Biochemist: The target is a ribbon-helix-helix CopG domain-containing protein from Bacillota: MSRVQFYPDKDLLKALDKDAKRYGVTMSMLVNDLLKRHYGLVPETSLSETELNSIIFQEIKDFIKSKKTGEEFDLLRASKTFSEIEMTYSGRPSTIRAKIGKNFAKAVGHHPDFKGVEVVKINDKIKRNLNNAAIYRIK

The starting design is an antibody Fv: VH: EVQLVESGGGLIQPGGSLRLSCVVSGFRVSLFYMSWIRQAPGKGLEWVSVITSSGFTEYADSVKGRFTISRDSSQNTLYLQMNSLRAEDTAVYYCARTDPFQYAWGQGTLVTVSS VL: DIQMTQSPSPLSASVGDRVTITCQASQDVYEYLNWYQQKPGKAPKLLIHDADLLEAGVPSRFSGSGSGTDFTFTISSLQPEDIATYYCQQLFSDSLTFGGGTKVEIK

Predicted complex (target, then binder):
Amino acid sequence: MSRVQFYPDKDLLKALDKDAKRYGVTMSMLVNDLLKRHYGLVPETSLSETELNSIIFQEIKDFIKSKKTGEEFDLLRASKTFSEIEMTYSGRPSTIRAKIGKNFAKAVGHHPDFKGVEVVKINDKIKRNLNNAAIYRIK
Amino acid sequence: EVQLVESGGGLIQPGGSLRLSCVVSGFRVSLFYMSWIRQAPGKGLEWVSVITSSGFTEYADSVKGRFTISRDSSQNTLYLQMNSLRAEDTAVYYCARTDPFQYAWGQGTLVTVSS
Amino acid sequence: DIQMTQSPSPLSASVGDRVTITCQASQDVYEYLNWYQQKPGKAPKLLIHDADLLEAGVPSRFSGSGSGTDFTFTISSLQPEDIATYYCQQLFSDSLTFGGGTKVEIK
Repeated sequence: MSRVQFYPDKDLLKALDKDAKRYGVTMSMLVNDLLKRHYGLVPETSLSETELNSIIFQEIKDFIKSKKTGEEFDLLRASKTFSEIEMTYSGRPSTIRAKIGKNFAKAVGHHPDFKGVEVVKINDKIKRNLNNAAIYRIK
Repeated sequence: EVQLVESGGGLIQPGGSLRLSCVVSGFRVSLFYMSWIRQAPGKGLEWVSVITSSGFTEYADSVKGRFTISRDSSQNTLYLQMNSLRAEDTAVYYCARTDPFQYAWGQGTLVTVSS
Repeated sequence: DIQMTQSPSPLSASVGDRVTITCQASQDVYEYLNWYQQKPGKAPKLLIHDADLLEAGVPSRFSGSGSGTDFTFTISSLQPEDIATYYCQQLFSDSLTFGGGTKVEIK
């Protein structure tokens, strides 16, 4: 609904860009989380969106350690936190699940932890399971 | 406020066992990468062990088979079980959160292994 | 395990000198490298994360650079309070190994 824009100085932009890439999140998600923490707007009983994204990425990283070339997976299998997001996040679960799914899809093949992962495609279309989750594969 | 408080250090003879505890507040211990790091007197920092949110564990070669990292989510506590202790295990042992979002260290607990 | 080779060790310099510490990884760790300062009797303090990002409250005379296998930590003008031991740590692999440390002393 509402959008805020500003001109970060060069050093701030560099720091935001590097941290967003390290966490595997968008710059908007990162900035929103940082400001929410500054103003005390993150509930004590929940994780921020960026924290949740980071935990899910760590779970996927751990999951793929035992997998072999050619093995397929989706995020519901790879991350318990992702599969249970309505139980662990107090916001709107369908929106945050979609954001994290997009963040992981963007990280595949690019983020150092996921360079060995690719999306599976059939006839140039992303392969999906019965829950409409994208299928990934260990390269 | 994030706090990590180690305890359980002390003087022990070679071959003995100790369990270190790290009581965590300000975050849930089971949700993040948690590590033990040690420093022998007058020496550098040495990573000892890690446990991940999914329960995956890894150990430095120098402690494999003798040390076990674990946690108790209900007590919000990280543990290091140290068996078959040797003189070279003498160090200050630090509990740490080694997560890209926030790095945090405890104050350390001294383990002395001497005959 | 990824070996982290840190040099020099030790280092003596005068107040106002530019101090350079290097860290070499045995394999690619990307930018997943931290620099710590440790004073006697204290826990290590994180100064720099991800090779070149300064932690909040850390003076601007501290800086880092590098990626892959070769990393550099610089104090642009050494101050008396910078007497400490400095460590690099890689955070790419599950074995989160440290460099051997560089003790910085005033000559």

How does it sit?

Structural biologist: Every structure and binding outcome here is computed rather than measured, and numbering runs sequentially along each chain. The light chain faces the target's helical stretch from Lys14 to Arg22 and the loop around Pro112. The heavy chain covers target Tyr23, Leu47 and the helix carrying Gln58, Asp62 and Lys65.

Biochemist: Is complex formation favoured or disfavoured by the replacement heavy Thr52Gly?

Structural biologist: Neither; the prediction hardly moves. Glycine gives up threonine's hydrogen bond to target Asp62, and heavy Pro100 loses target Tyr23. Heavy Tyr33 now hydrogen-bonds to Asp62, which may compensate. The starting design remains the current lead.

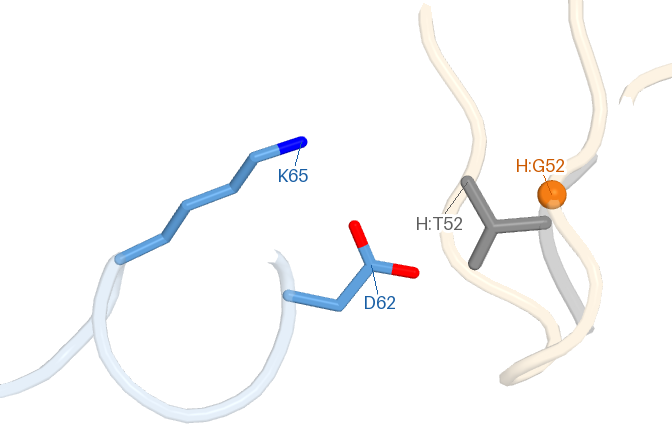
Heavy Thr52Gly near target Asp62 and Lys65, with the old side chain gray, the new one orange and target residues blue. Each close-up shows one of several predicted models, with close polar atoms joined by dashes; the discussion ignores those that don't recur across predictions.

Biochemist: Comment on whether light Tyr32Lys favours binding.

Structural biologist: It strongly disfavours predicted binding and is dropped. The tyrosine lies against target Arg22 and Pro112 and hydrogen-bonds to His111. The variant cannot be placed reliably, but losing that ring and bringing a positive charge near Arg22 are plausible causes.

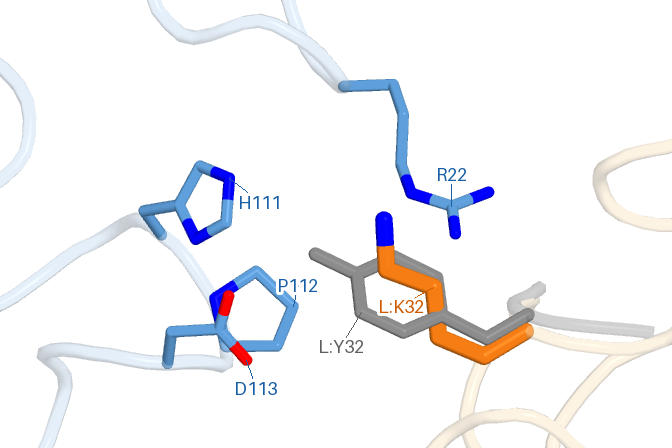
Light Tyr32Lys, overlaid on the earlier pose, with target Arg22, His111, Pro112 and Asp113.

Biochemist: Does heavy Ser53Pro outperform the current lead?

Structural biologist: No, it is predicted to underperform badly, with no dependable pose. The serine only grazes target Ile55, Gln58 and Glu59, so its contacts explain little. Proline may distort CDR-H2, whose neighbouring residues hold target Asp62.

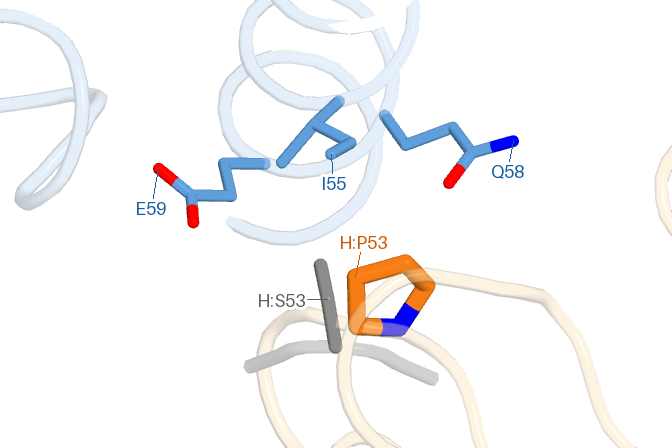
Heavy Ser53Pro, overlaid on the earlier pose, with target Ile55, Gln58 and Glu59.

Biochemist: Is the complex favoured by heavy Leu31Val with light Tyr30Met/His49Lys?

Structural biologist: It is heavily disfavoured in the prediction. In the current lead, heavy Leu31 meets target Leu47, light Tyr30 rests on target Pro112 and Lys115, and light His49 hydrogen-bonds to target Asp19. The variant's placement is uncertain, and no one replacement can be blamed.

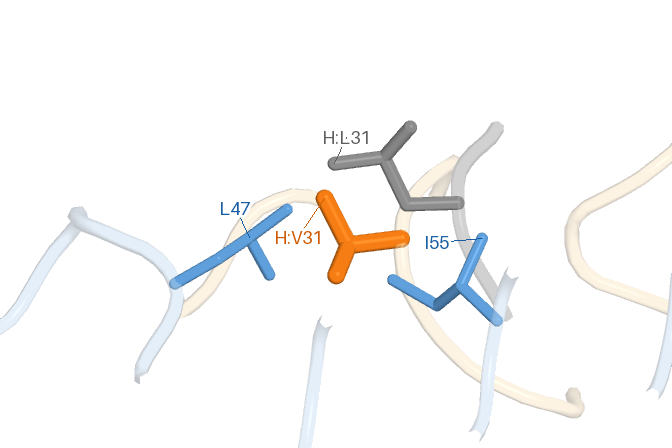
Heavy Leu31Val with target Leu47 and Ile55.

Biochemist: Comment on heavy Asp99Lys with light Tyr30Asp/Asp50Leu.

Structural biologist: They sharply disfavour modelled binding and leave no trustworthy pose. Heavy Asp99 has no stable target contact, but light Asp50 forms a salt bridge with target Arg22, which leucine cannot do. Removing the light Tyr30 ring from target Pro112 may also hurt.

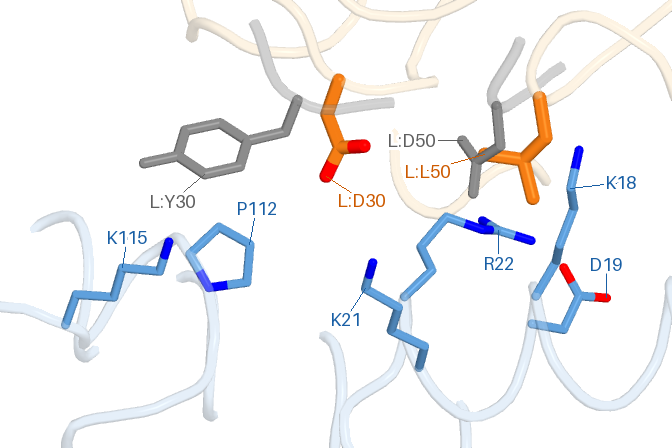
Light Asp50Leu and Tyr30Asp with target Lys18, Asp19, Lys21, Arg22, Pro112 and Lys115.

Biochemist: Does heavy Tyr103Arg beat the current lead?

Structural biologist: No, predicted performance is on par, so it is not kept. The tyrosine only brushes target Arg22, and the arginine finds no lasting partner. Some light-chain contacts disappear, including the His49 bond to target Asp19, at little apparent cost.

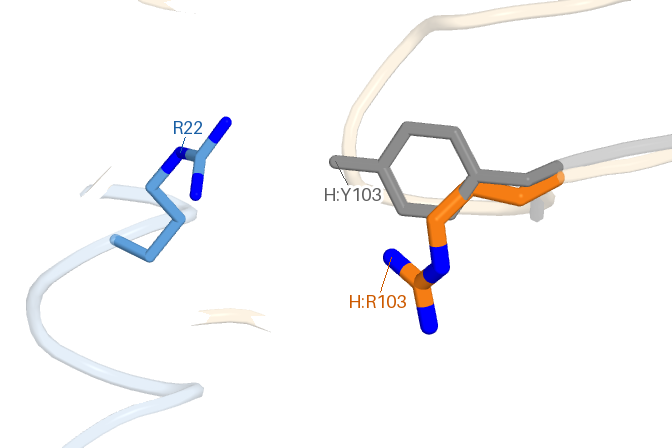
Heavy Tyr103Arg with target Arg22.

Biochemist: Is the complex favoured or disfavoured by heavy Leu31Ser/Phe101Tyr with light Tyr30Phe?

Structural biologist: Strongly disfavoured, by prediction, and the pose is unresolved. Serine offers target Leu47 less nonpolar surface. Heavy Phe101, nestled against target Tyr23, Thr50, Glu51 and Ser54, gains a hydroxyl that may not fit, while light Tyr30 loses its own. Their effects cannot be separated.

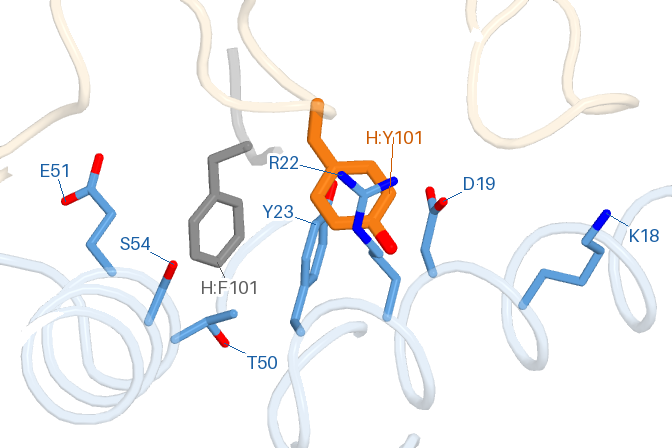
Heavy Phe101Tyr, overlaid on the earlier pose, with target Lys18, Asp19, Arg22, Tyr23, Thr50, Glu51 and Ser54.

Biochemist: Comment on heavy Leu31Tyr alone.

Structural biologist: It favours predicted binding and becomes the current lead. Tyrosine keeps leucine's contact with target Leu47 and also reaches Ile55. The larger side chain probably covers this hydrophobic patch better, consistent with the poor rounds containing valine or serine here.

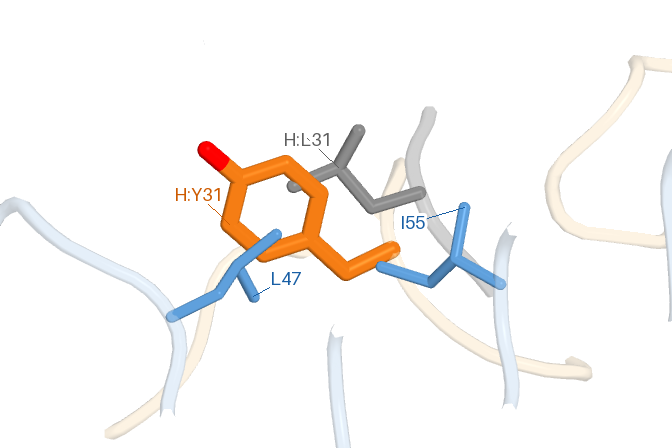
Heavy Leu31Tyr with target Leu47 and Ile55.

Biochemist: Does adding heavy Tyr33Glu/Phe56Tyr and light Leu91Asp outperform that?

Structural biologist: Yes, in the prediction, and all three carry forward. Light Leu91 only skims target Arg22, whereas aspartate gains a salt bridge and a backbone hydrogen bond with it. Heavy Tyr56 keeps phenylalanine's contacts with target Asp62 and Lys65, and heavy Glu33 gives up tyrosine's hold on target Gln58. The new charge pair is a likely contributor, though it is not isolated.

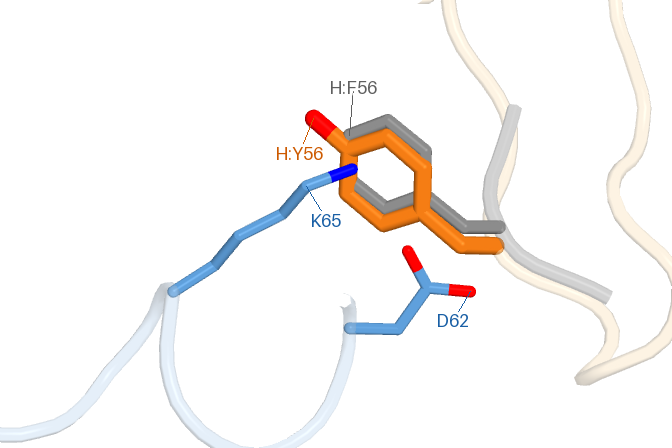
Heavy Phe56Tyr with target Asp62 and Lys65.

Biochemist: Is the complex favoured by heavy Tyr56Asn with light Tyr32Ile/Phe92Arg?

Structural biologist: It is predicted to be greatly disfavoured, despite new bonds. Light Arg92 pairs with target Asp113, which phenylalanine only grazes, and heavy Asn56 hydrogen-bonds to target Asp62. Light Ile32 still meets target Arg22 and Pro112. However, position 56 loses target Lys65, and light Asp91 loses its backbone bond with Arg22. The new bonds may not repay the removal of aromatic rings.

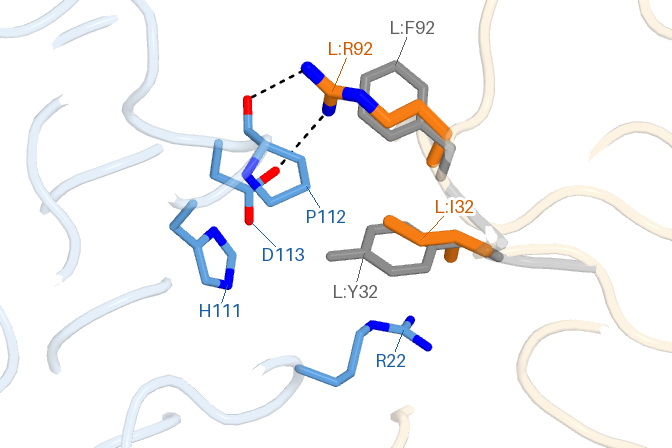
Light Phe92Arg and Tyr32Ile with target Arg22, His111, Pro112 and Asp113.

Biochemist: Comment on heavy Gln102Lys with light His49Arg/Glu55Gln.

Structural biologist: Together they favour computed binding, giving a new current lead. Heavy position 102, previously unengaged, forms a salt bridge with target Glu51, albeit near the like-charged Arg37. Light Arg49 turns the hydrogen bond with target Asp19 into a salt bridge, while light position 55 stays out of contact. Heavy Phe101 also trades target Thr50 and Glu51 for Asp19 and Arg22. Better charge matching plausibly explains the shared gain.

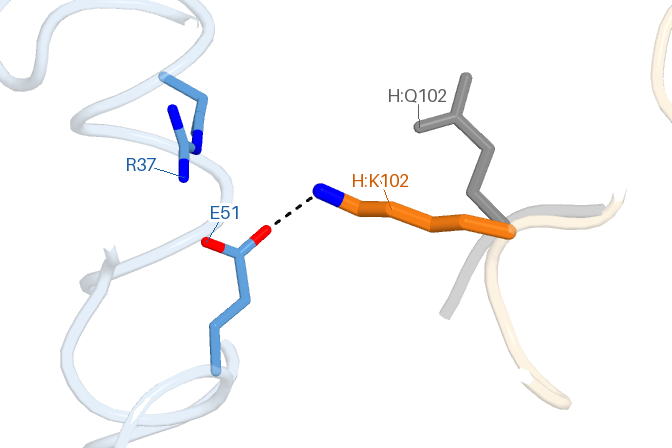
Heavy Gln102Lys with target Arg37 and Glu51.

Biochemist: Does heavy Ser53Met/Phe101Trp with light Tyr30Pro outperform the current lead?

Structural biologist: No, it is predicted to underperform. Methionine makes fuller contact with target Ile55 and Gln58, but heavy Tyr31 loses Ile55, perhaps through competition. Tryptophan keeps target Tyr23 while losing Asp19 and Arg22. Proline still touches target Pro112, and light Asp94 loses its salt bridge with target Lys61.

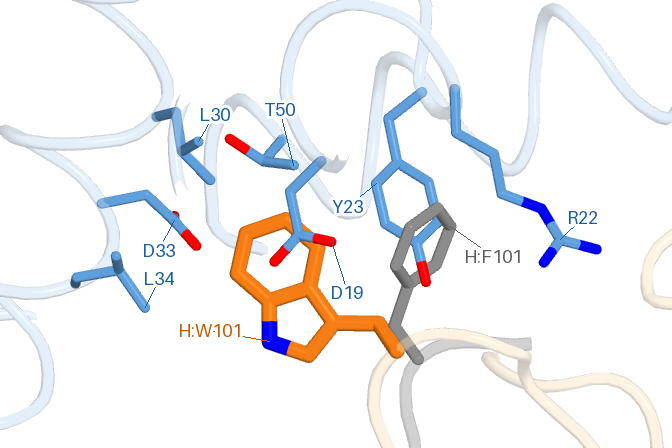
Heavy Phe101Trp with target Asp19, Arg22, Tyr23, Leu30, Asp33, Leu34 and Thr50.

Biochemist: Is the complex favoured or disfavoured by heavy Tyr56Asp with light Asp52Glu/Phe92Glu?

Structural biologist: Markedly disfavoured in the model. Light Glu52 preserves the salt bridges with target Lys14 and Lys18. But heavy Asp56 loses target Lys65 and sits beside Asp62, while light Glu92 approaches target Asp113. Repulsion between acids is a likely explanation.

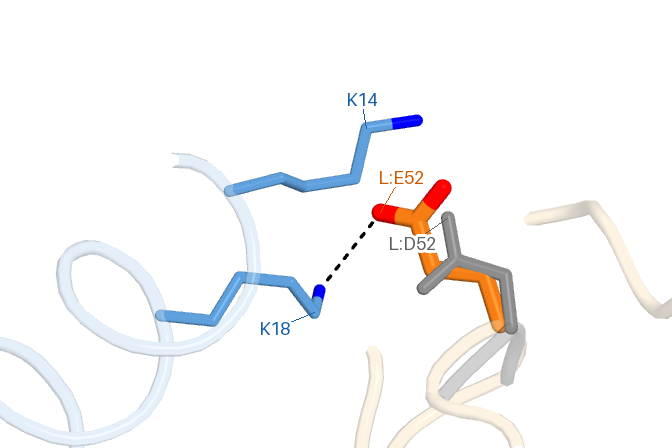
Light Asp52Glu with target Lys14 and Lys18.

Biochemist: Comment on light Tyr30Gln/Arg49Tyr/Leu53Trp.

Structural biologist: It severely disfavours predicted binding, and no reliable pose emerges. Glutamine removes the ring against target Pro112, tyrosine cannot form a salt bridge with target Asp19, and tryptophan may crowd target Ala15 and Lys18, where leucine rests. Any of these could matter.

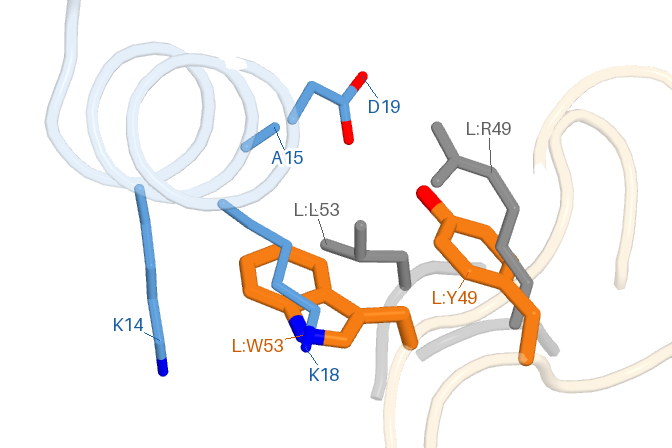
Light Leu53Trp and Arg49Tyr with target Lys14, Ala15, Lys18 and Asp19.

Biochemist: Which design is best overall?

Structural biologist: The one carrying heavy Leu31Tyr/Tyr33Glu/Phe56Tyr/Gln102Lys and light His49Arg/Glu55Gln/Leu91Asp. It is predicted to bind far better than the start, with a confidently modelled interface.

Its sequence is: VH: EVQLVESGGGLIQPGGSLRLSCVVSGFRVSYFEMSWIRQAPGKGLEWVSVITSSGYTEYADSVKGRFTISRDSSQNTLYLQMNSLRAEDTAVYYCARTDPFKYAWGQGTLVTVSS VL: DIQMTQSPSPLSASVGDRVTITCQASQDVYEYLNWYQQKPGKAPKLLIRDADLLQAGVPSRFSGSGSGTDFTFTISSLQPEDIATYYCQQDFSDSLTFGGGTKVEIK

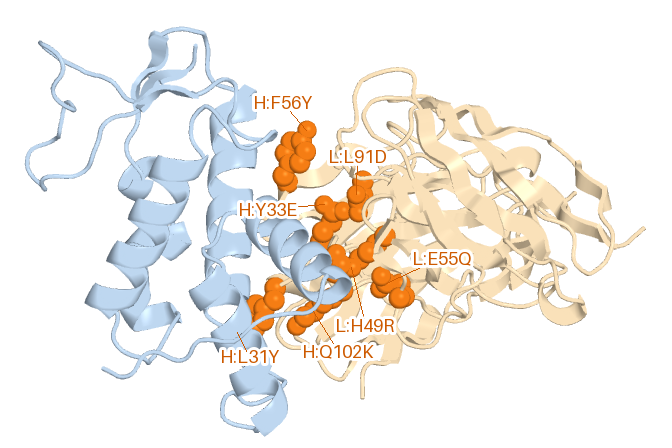
The whole final complex, target pale blue and binder pale orange, with side chains that differ from the start as orange spheres.

Biochemist: What does this target want from a binder?

Structural biologist: The predictions favour matched charges. Acids at light 31, 50, 52 and 91 serve target Lys14, Lys18 and Arg22, and light Asp94 serves Lys61 and Lys65. Light Arg49 and heavy Lys102 answer target Asp19 and Glu51.

They also favour rings: heavy Tyr31 over target Leu47 and Ile55, heavy Phe101 against Tyr23, heavy Tyr56 along Asp62 and Lys65, and light Tyr30 and Tyr32 at Pro112. Small hydroxyl side chains at heavy 52 and 54 bond to Asp62, though Thr52 appears replaceable.

Lysine at light 32 and proline at heavy 53 are each strongly disfavoured alone. On weaker evidence from combined replacements, avoid new acids facing target Asp62 or Asp113, small residues at heavy 31, and tryptophan at heavy 101 or light 53.